The problem this site poses is how to cover exposed nonpolar side chains while accommodating the charges and loop backbone around them. The target is a C-type lysozyme inhibitor domain-containing protein from Bacteroidota, possibly just one domain of it, and the binder is a 76-residue helical minibinder. All structures and binding effects here are computed, not measured.

Target: MKKTLFSTLFFAISTISLAQMVGNDKTKHGCITSAGYTYSFIKKDCIKVFEQEIKLLSVKDETSFQKQTCIIFSKNNKKAEVFLDSIEGTVLTRTGKKGNYTWKNGDITVGKNTGYYIKKGDNIIYSQ

Starting binder: DIPEIMKKILEYMLKNLPSKYQEAIQEAQSLISLVEEYEREKEEGEDPKKLKLFLDYLKNRLKFLISEFKKIIASQ

Structure prediction before any mutation:
Amino acid sequence: MKKTLFSTLFFAISTISLAQMVGNDKTKHGCITSAGYTYSFIKKDCIKVFEQEIKLLSVKDETSFQKQTCIIFSKNNKKAEVFLDSIEGTVLTRTGKKGNYTWKNGDITVGKNTGYYIKKGDNIIYSQ
Amino acid sequence: DIPEIMKKILEYMLKNLPSKYQEAIQEAQSLISLVEEYEREKEEGEDPKKLKLFLDYLKNRLKFLISEFKKIIASQ
């Protein structure tokens, strides 16, 4: 009785959670986050962060499980896109001069030293 | 079988996480769905290089979640 009730309750809870995940997994762009997809504005398509060429790992993040991101650049290099949540990318606009470019949106900065980094304010939050 | 081991670990964590740790619970649930997607893509014959990237991504996220789980349990 107790094990049967537990199994029935677990099944019902799992069913409700799965239905909520399916209903919440599609972004407004149609990307299925439960399948690892997020929306890229630069590519105008759903992408998997872990398949991208330029990948960065979280340096330290005590409040988020978003441990890996990527950088996607526009063809003309004037835009950069990073993924700070599972829904959609954040597009940054290039600033500075040749040899010293950075890309910014609000307090988010992309730059390159030896490898690429992402800052929030003055703090590096992702690096290669 | 690595994906099966991952799901067993995740299911164990879901059974033992106190309900107030909703971020960890949601992460565990998300990871189960992604492991199942990995299994589906592997069965459908996806590119081995893409499958390895996917598995490495899952392992990395699971590693951090296990670390958080240990902290949570130790604090109880």

In the starting model, binder helix 2 lies against target Ala35 and Lys48, and helix 3 against target Phe50, Glu51, Lys67 and Gln68. Both reach Phe65 on a target loop. This design is the first baseline, and each trial is built on, and compared with, the best design so far.

Trial 1 is F64K. In a word, the predicted effect is neutral. Binder Phe64, on helix 3, packs against target Lys67. The lysine keeps that contact, adds target Phe65 and hydrogen-bonds to the backbone of target Glu62. An aromatic ring seems dispensable here, but the added contacts bring no gain and the baseline stands.

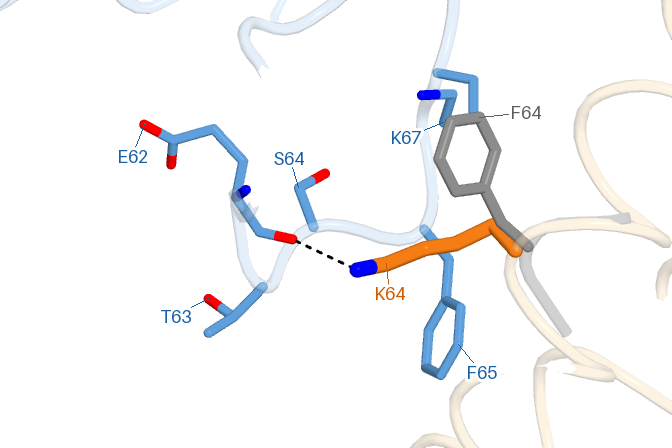
F64K, with the old side chain in gray, the new one in orange, and target Glu62, Thr63, Ser64, Phe65 and Lys67 in blue. Each close-up shows one of several predicted models, with close polar atoms joined by dashes; some don't hold up in repeat predictions, and the text doesn't count them.

Trial 2 is S33P/L65A. Put simply, the pair is predicted to weaken binding severely. Binder Ser33 only grazes target Ser34, while binder Leu65 rests on target Phe65. The variant has no reliable docked position. Proline could disrupt helix 2 and alanine removes nonpolar surface, so either may be responsible.

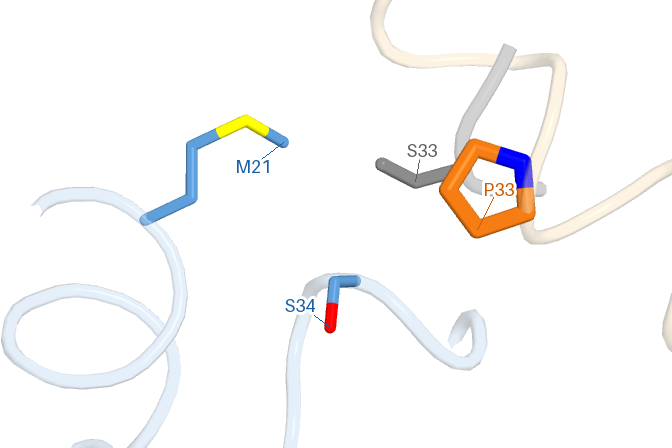
S33P near target Met21 and Ser34, with the variant overlaid on the baseline pose.

Trial 3 puts L53F/Y57S into helix 3, and predicted affinity falls steeply. Binder Leu53 lies at the fringe of target Phe50, Glu51 and Lys55, and binder Tyr57 packs against target Phe50 and Gln68. Again no dependable complex emerges. Losing the tyrosine ring is a plausible cause, though the bulkier residue at 53 may contribute.

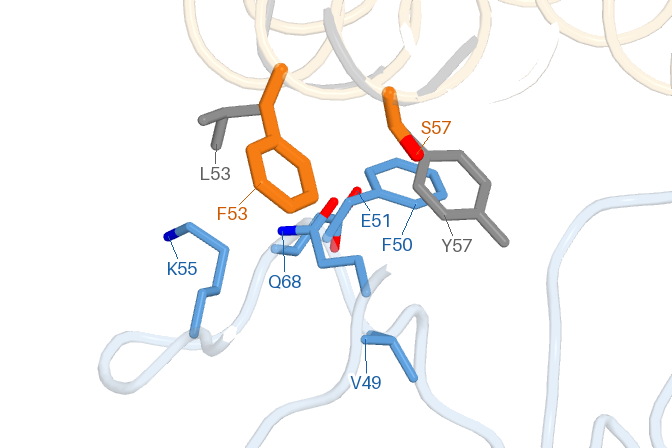
L53F/Y57S overlaid on the baseline pose, with target Val49, Phe50, Glu51, Lys55 and Gln68.

Trial 4, the A24S/E37Q/E68V variant, is a keeper, predicted to bind better. Each position retains its partner: binder Ser24 brushes target Phe65, Gln37 sits on target Ala35, and Val68 on target Phe65. The binder shifts, its Phe64 moves from target Lys67 to Gln66, and its Lys71 gains a salt bridge with target Glu62. Removing two carboxylates from nonpolar contacts may be what helps, but no replacement is isolated. All three enter the baseline.

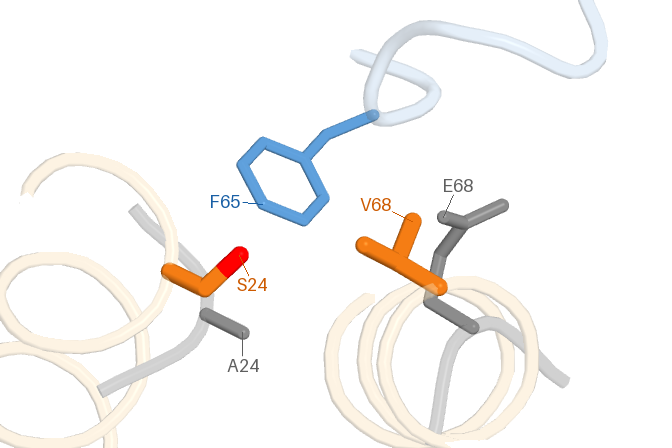
A24S and E68V beside target Phe65.

Trial 5 is E27Y, and the one-word prediction is worse. On helix 2, the tyrosine lies against target Phe65 as the glutamate does, and binder Phe64 now reaches that ring too. The contacts do not explain the decline, and Glu27 stays.

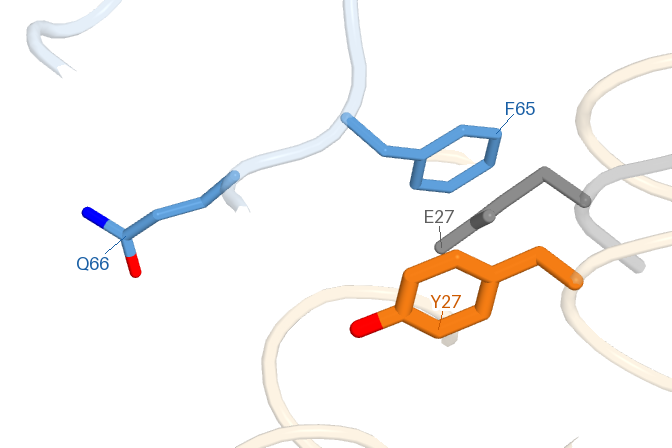
E27Y with target Phe65 and Gln66.

Trial 6 is Y57F. Simply put, the modelled binder holds less tightly. Phenylalanine meets target Phe50 and Gln68 just as tyrosine does. The only chemical difference is the hydroxyl, which may suit the polar surroundings of Gln68, although no hydrogen bond is identified. Tyr57 is retained.

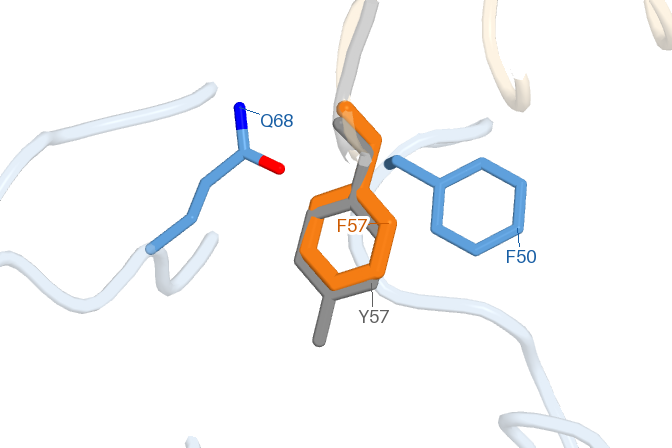
Y57F with target Phe50 and Gln68.

Trial 7 introduces F64S, and computed affinity rises. Where the phenylalanine leans on target Gln66, the serine hydrogen-bonds to that residue's backbone. The gain comes even though binder Leu65 loses target Phe65 and binder Lys71 loses its salt bridge with target Glu62. A small polar residue apparently fits well against the loop backbone. F64S joins the baseline.

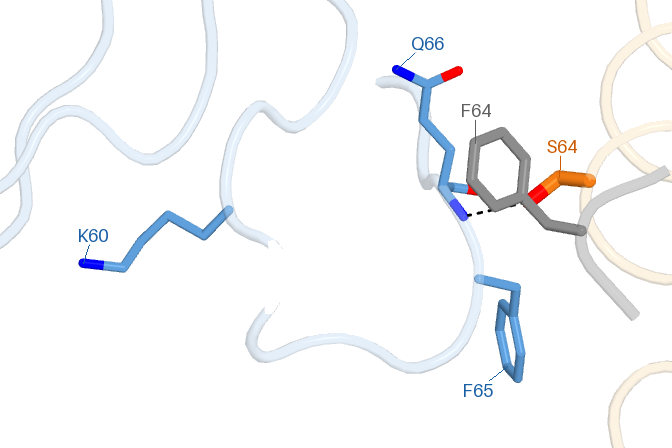
F64S with target Lys60, Phe65 and Gln66.

Trial 8, the E27W/S30K variant, is one to keep, with stronger predicted binding. Binder Trp27 takes over from glutamate on target Phe65, and Lys30 lightly touches target Thr33 and Ser86, where serine has no steady contact. Binder Leu65 returns to target Phe65, and binder Arg61 now packs on that ring and hydrogen-bonds to the backbone of target Gln66. The broad indole may help organize this cluster, though aromaticity alone cannot be the reason, given E27Y, and Lys30 may share the credit. Both are carried forward.

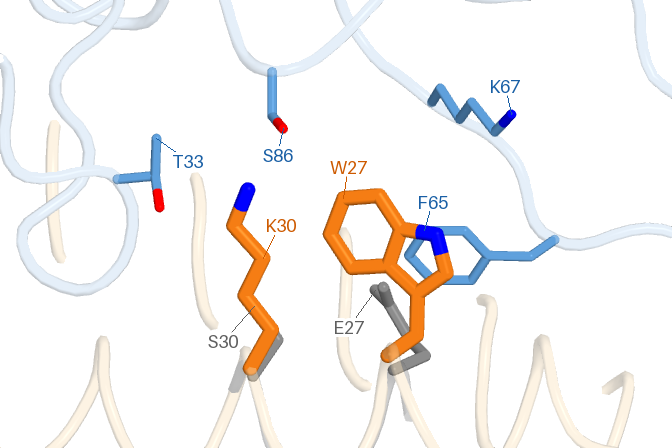
E27W/S30K with target Thr33, Phe65, Lys67 and Ser86.

Trial 9 is Q37W/S64W/V68L. Summed up briefly, the prediction is much worse. Binder Trp37 adds target Ile32 to the Ala35 contact, and Leu68 adds target Thr63 to Ser64 and Phe65. Binder Trp64 spreads over target Lys60, Phe65 and Gln66, trading the backbone hydrogen bond to Gln66 for one to target Ser64. The binder also shifts, which suggests that the combined bulk displaces it from a better fit.

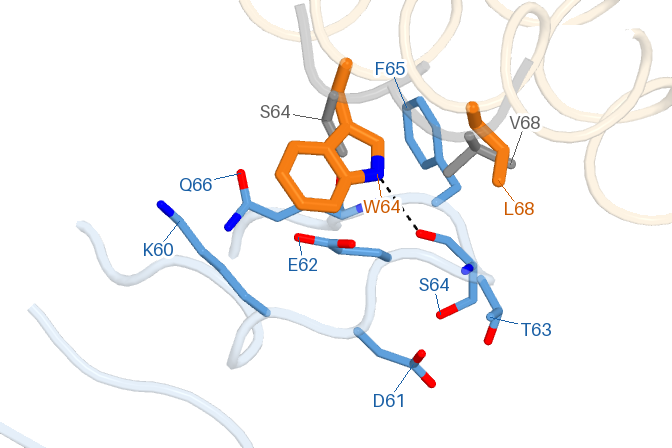
S64W and V68L along the target stretch from Lys60 to Gln66.

Trial 10 is L34I/E41T, both on helix 2. Put plainly, the binder is expected to stick far less tightly. Residue 34 moves from target Ala35 to Gly36, and Thr41 scarcely reaches target Lys48, the salt-bridge partner of Glu41. Binder Ser33 gains target Ser34, but binder Lys50 leaves target Glu51, and binder Glu46 comes near that like charge. Poorer electrostatics may be to blame, as may two β-branched residues in one helix.

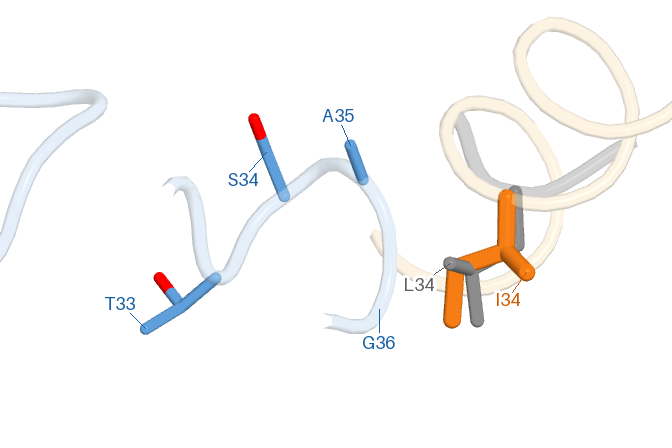
L34I with target Thr33, Ser34, Ala35 and Gly36.

Trial 11 places Y57L in the binder, and predicted affinity drops sharply. The tyrosine's packing against target Phe50 and Gln68 gives way to a model with no trustworthy binding position. Leucine does more damage than phenylalanine, if across different baselines, which suggests that this spot needs a flat ring and not merely a nonpolar group.

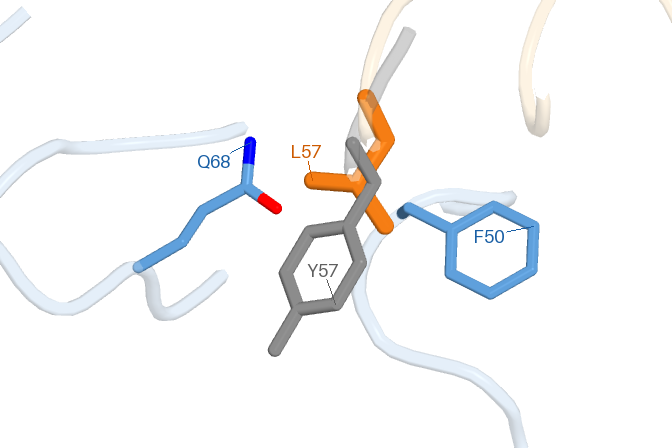
Y57L with target Phe50 and Gln68.

Trial 12, the E41P variant, is a discard, predicted to bind far worse. Binder Glu41 pairs with target Lys48, and with proline there the complex cannot be placed with confidence. Proline removes both the charge and a backbone NH in helix 2, so the loss cannot be assigned to the salt bridge alone.

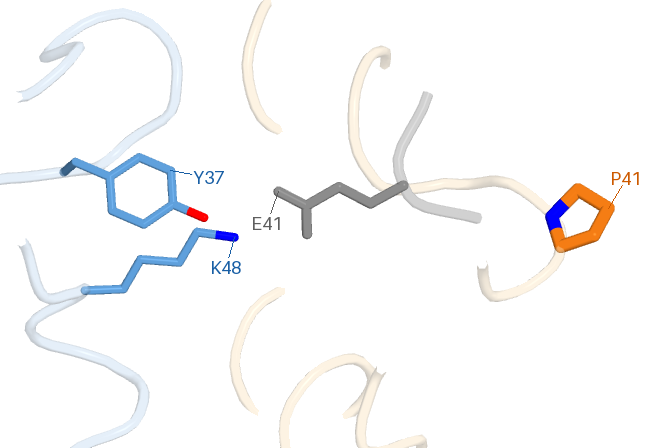
E41P overlaid on the baseline pose, with target Tyr37 and Lys48.

Trial 13 is Y57L/L65W, and the short verdict is much weaker predicted binding. In the baseline, binder Tyr57 covers target Phe50 and Gln68, and binder Leu65 meets target Phe65. The variant has no settled pose. Y57L does that by itself, so all this shows about tryptophan at 65 is that it offers no rescue.

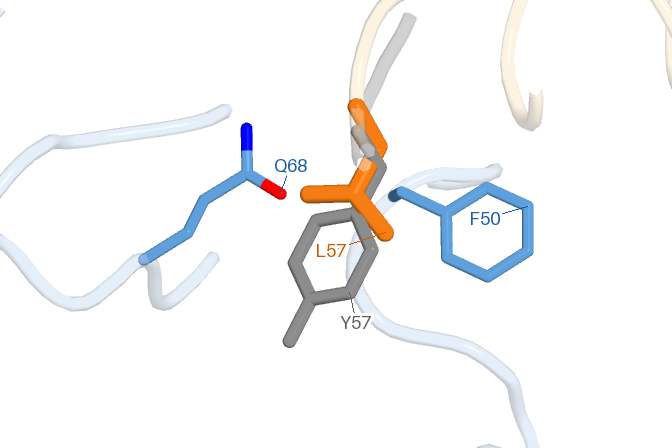
Y57L beside target Phe50 and Gln68.

Trial 14 is P3A/R61Q. In plain terms, the modelled grip is far looser. Binder position 3, on helix 1, has no steady target contact in either form. Gln61 still packs on target Phe65 but lacks the arginine's hydrogen bond to the target Gln66 backbone, and a salt bridge between binder Glu23 and target Lys67 also disappears. R61Q is the likelier cause, though it is not isolated.

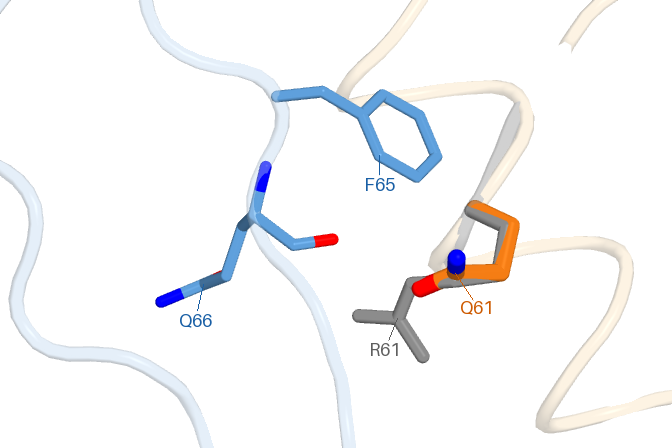
R61Q with target Phe65 and Gln66, the baseline binder overlaid on the new pose.

Trial 15 brings in R61H, and computed affinity falls a long way. Histidine only skims target Gln66, Lys67 and Gln68, giving up both the Phe65 packing and the backbone hydrogen bond. Arginine probably suits this position because it is long enough to lie along the ring and still donate a hydrogen bond to the loop.

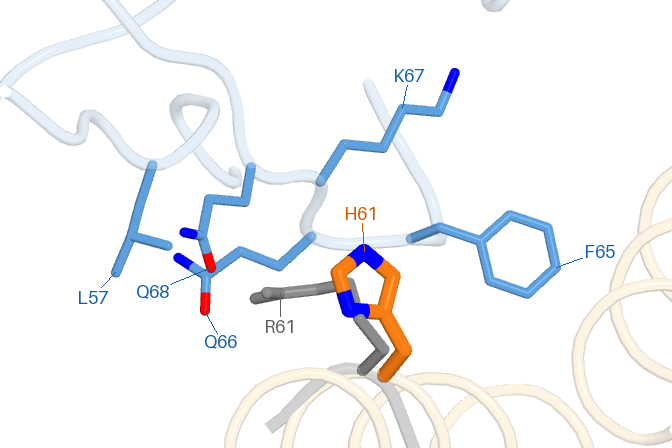
R61H with target Leu57, Phe65, Gln66, Lys67 and Gln68.

Trial 16, the K50M/F54L/Y57R variant, is dropped, with far weaker predicted binding. In the baseline, binder Lys50 lies against target Glu51, and binder Phe54 and Tyr57 both meet target Phe50. With all three replaced, no convincing complex forms. Removing both rings fits the earlier sensitivity at 57, but the individual costs cannot be separated.

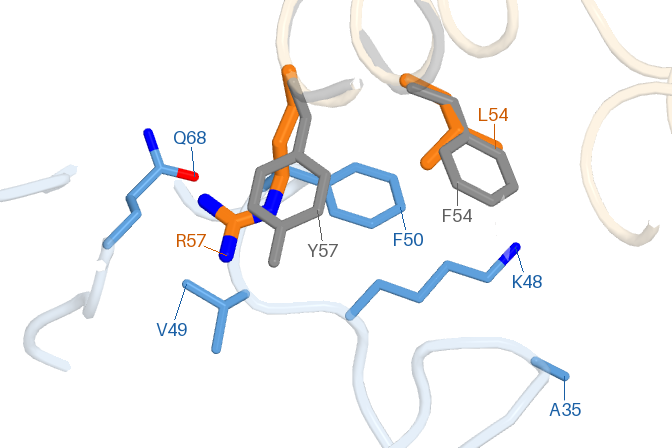
F54L and Y57R overlaid on the baseline pose, with target Ala35, Lys48, Val49, Phe50 and Gln68.

Trial 17 is K30N/V68Y. The prediction, in brief, is far worse. Binder Asn30 remains peripheral, near target Thr33 and Ser34. Tyr68 keeps the valine's contacts with target Ser64 and Phe65, and adds packing and a backbone hydrogen bond at target Thr63. Binder Glu23 gains target Phe65 and Trp27 gains target Lys67, but binder Arg61 loses its packing and hydrogen bond, and binder Ser64 leaves Phe65. The larger ring may push the loop out of register.

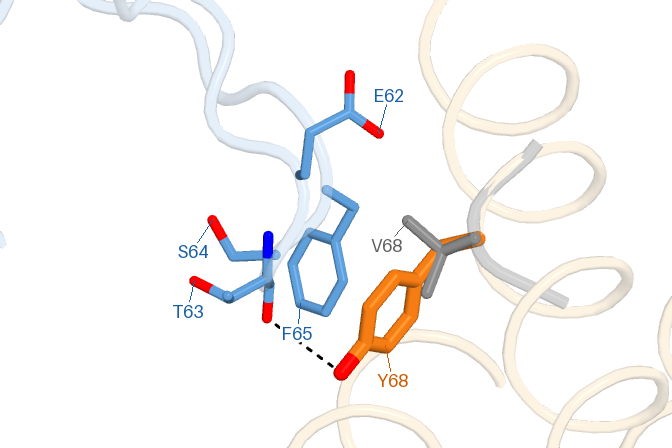
V68Y with target Glu62, Thr63, Ser64 and Phe65.

Trial 18 is W27R. Put simply, binding is predicted to be much weaker. The arginine still lies on target Phe65, but brings a positive charge close to target Lys67. Binder Glu23 trades its salt bridge with Lys67 for contact with Phe65, and binder Arg61 loses both its ring contact and its backbone hydrogen bond. Repulsion and the missing indole could each unsettle the cluster.

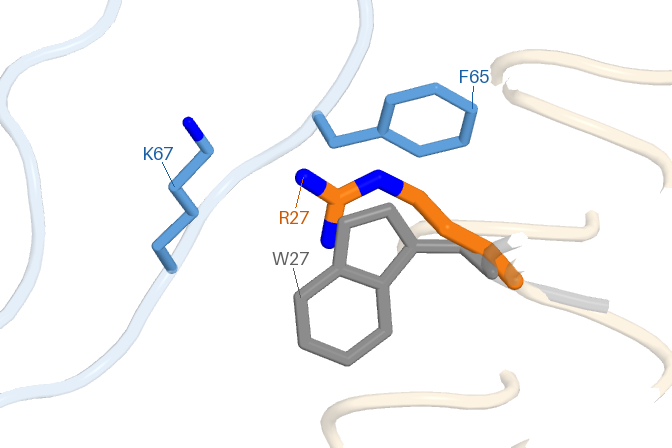
W27R with target Phe65 and Lys67.

Trial 19 puts K50R/R61E/S64R into helix 3, and expected affinity falls heavily. Binder Arg50 forms a salt bridge with target Glu51 but also approaches the like charge of target Lys48. Binder Glu61 and Arg64 only graze the target, both hydrogen bonds to the target Gln66 backbone are gone, and binder Val68 loses target Ser64 and Phe65. Binder Ser33 gains a hydrogen bond to the target Ser34 backbone, which seems too little to offset losing the loop.

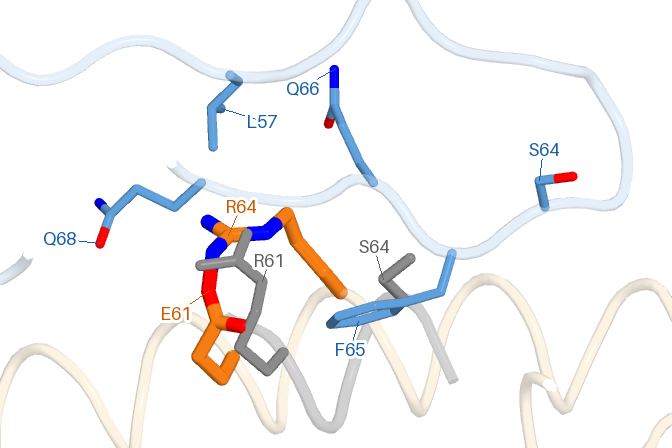
R61E and S64R with target Leu57, Ser64, Phe65, Gln66 and Gln68.

The best design overall is the one from trial 8, carrying A24S/E27W/S30K/E37Q/F64S/E68V. It is predicted to bind far better than the start, and its interface is modelled with confidence.

Final binder: DIPEIMKKILEYMLKNLPSKYQESIQWAQKLISLVEQYEREKEEGEDPKKLKLFLDYLKNRLKSLISVFKKIIASQ

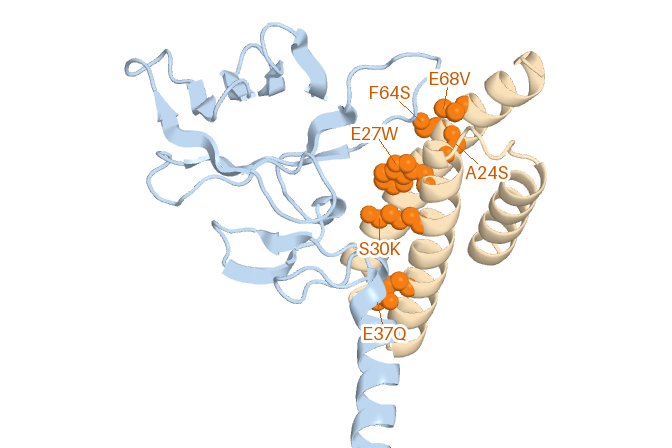
The final complex, with the target in pale blue, the binder in pale orange, and side chains that differ from the start as orange spheres.

The predictions favor a binder that grips two aromatic sites on this target. Around target Phe65, they favor tryptophan at binder position 27 and compact aliphatic groups, Leu65 and Val68, with a long arginine at 61 and a small serine at 64 both hydrogen-bonding to the backbone of target Gln66. Over target Phe50 and Gln68, they favor tyrosine at 57, for its ring and apparently its hydroxyl, with binder Phe54 alongside. Binder Leu34 and Gln37 cover target Ala35, and complementary charges line the edges: binder Glu23 with target Lys67, Glu41 with target Lys48, Lys50 with target Glu51, and Lys71 with target Glu62. The evidence is firmest at 27, 57, 61 and 64, where single replacements were tried.

The predictions disfavor losing the ring at 57, shortening Arg61, placing a positive charge at 27 beside target Lys67, and putting proline in helix 2. Extra bulk at 64 or 68 also fares badly, though only combined replacements test it. Added contacts are no guide by themselves, since several variants touch more of the target yet lose the hydrogen bonding to the Gln66 backbone and are predicted to bind much worse.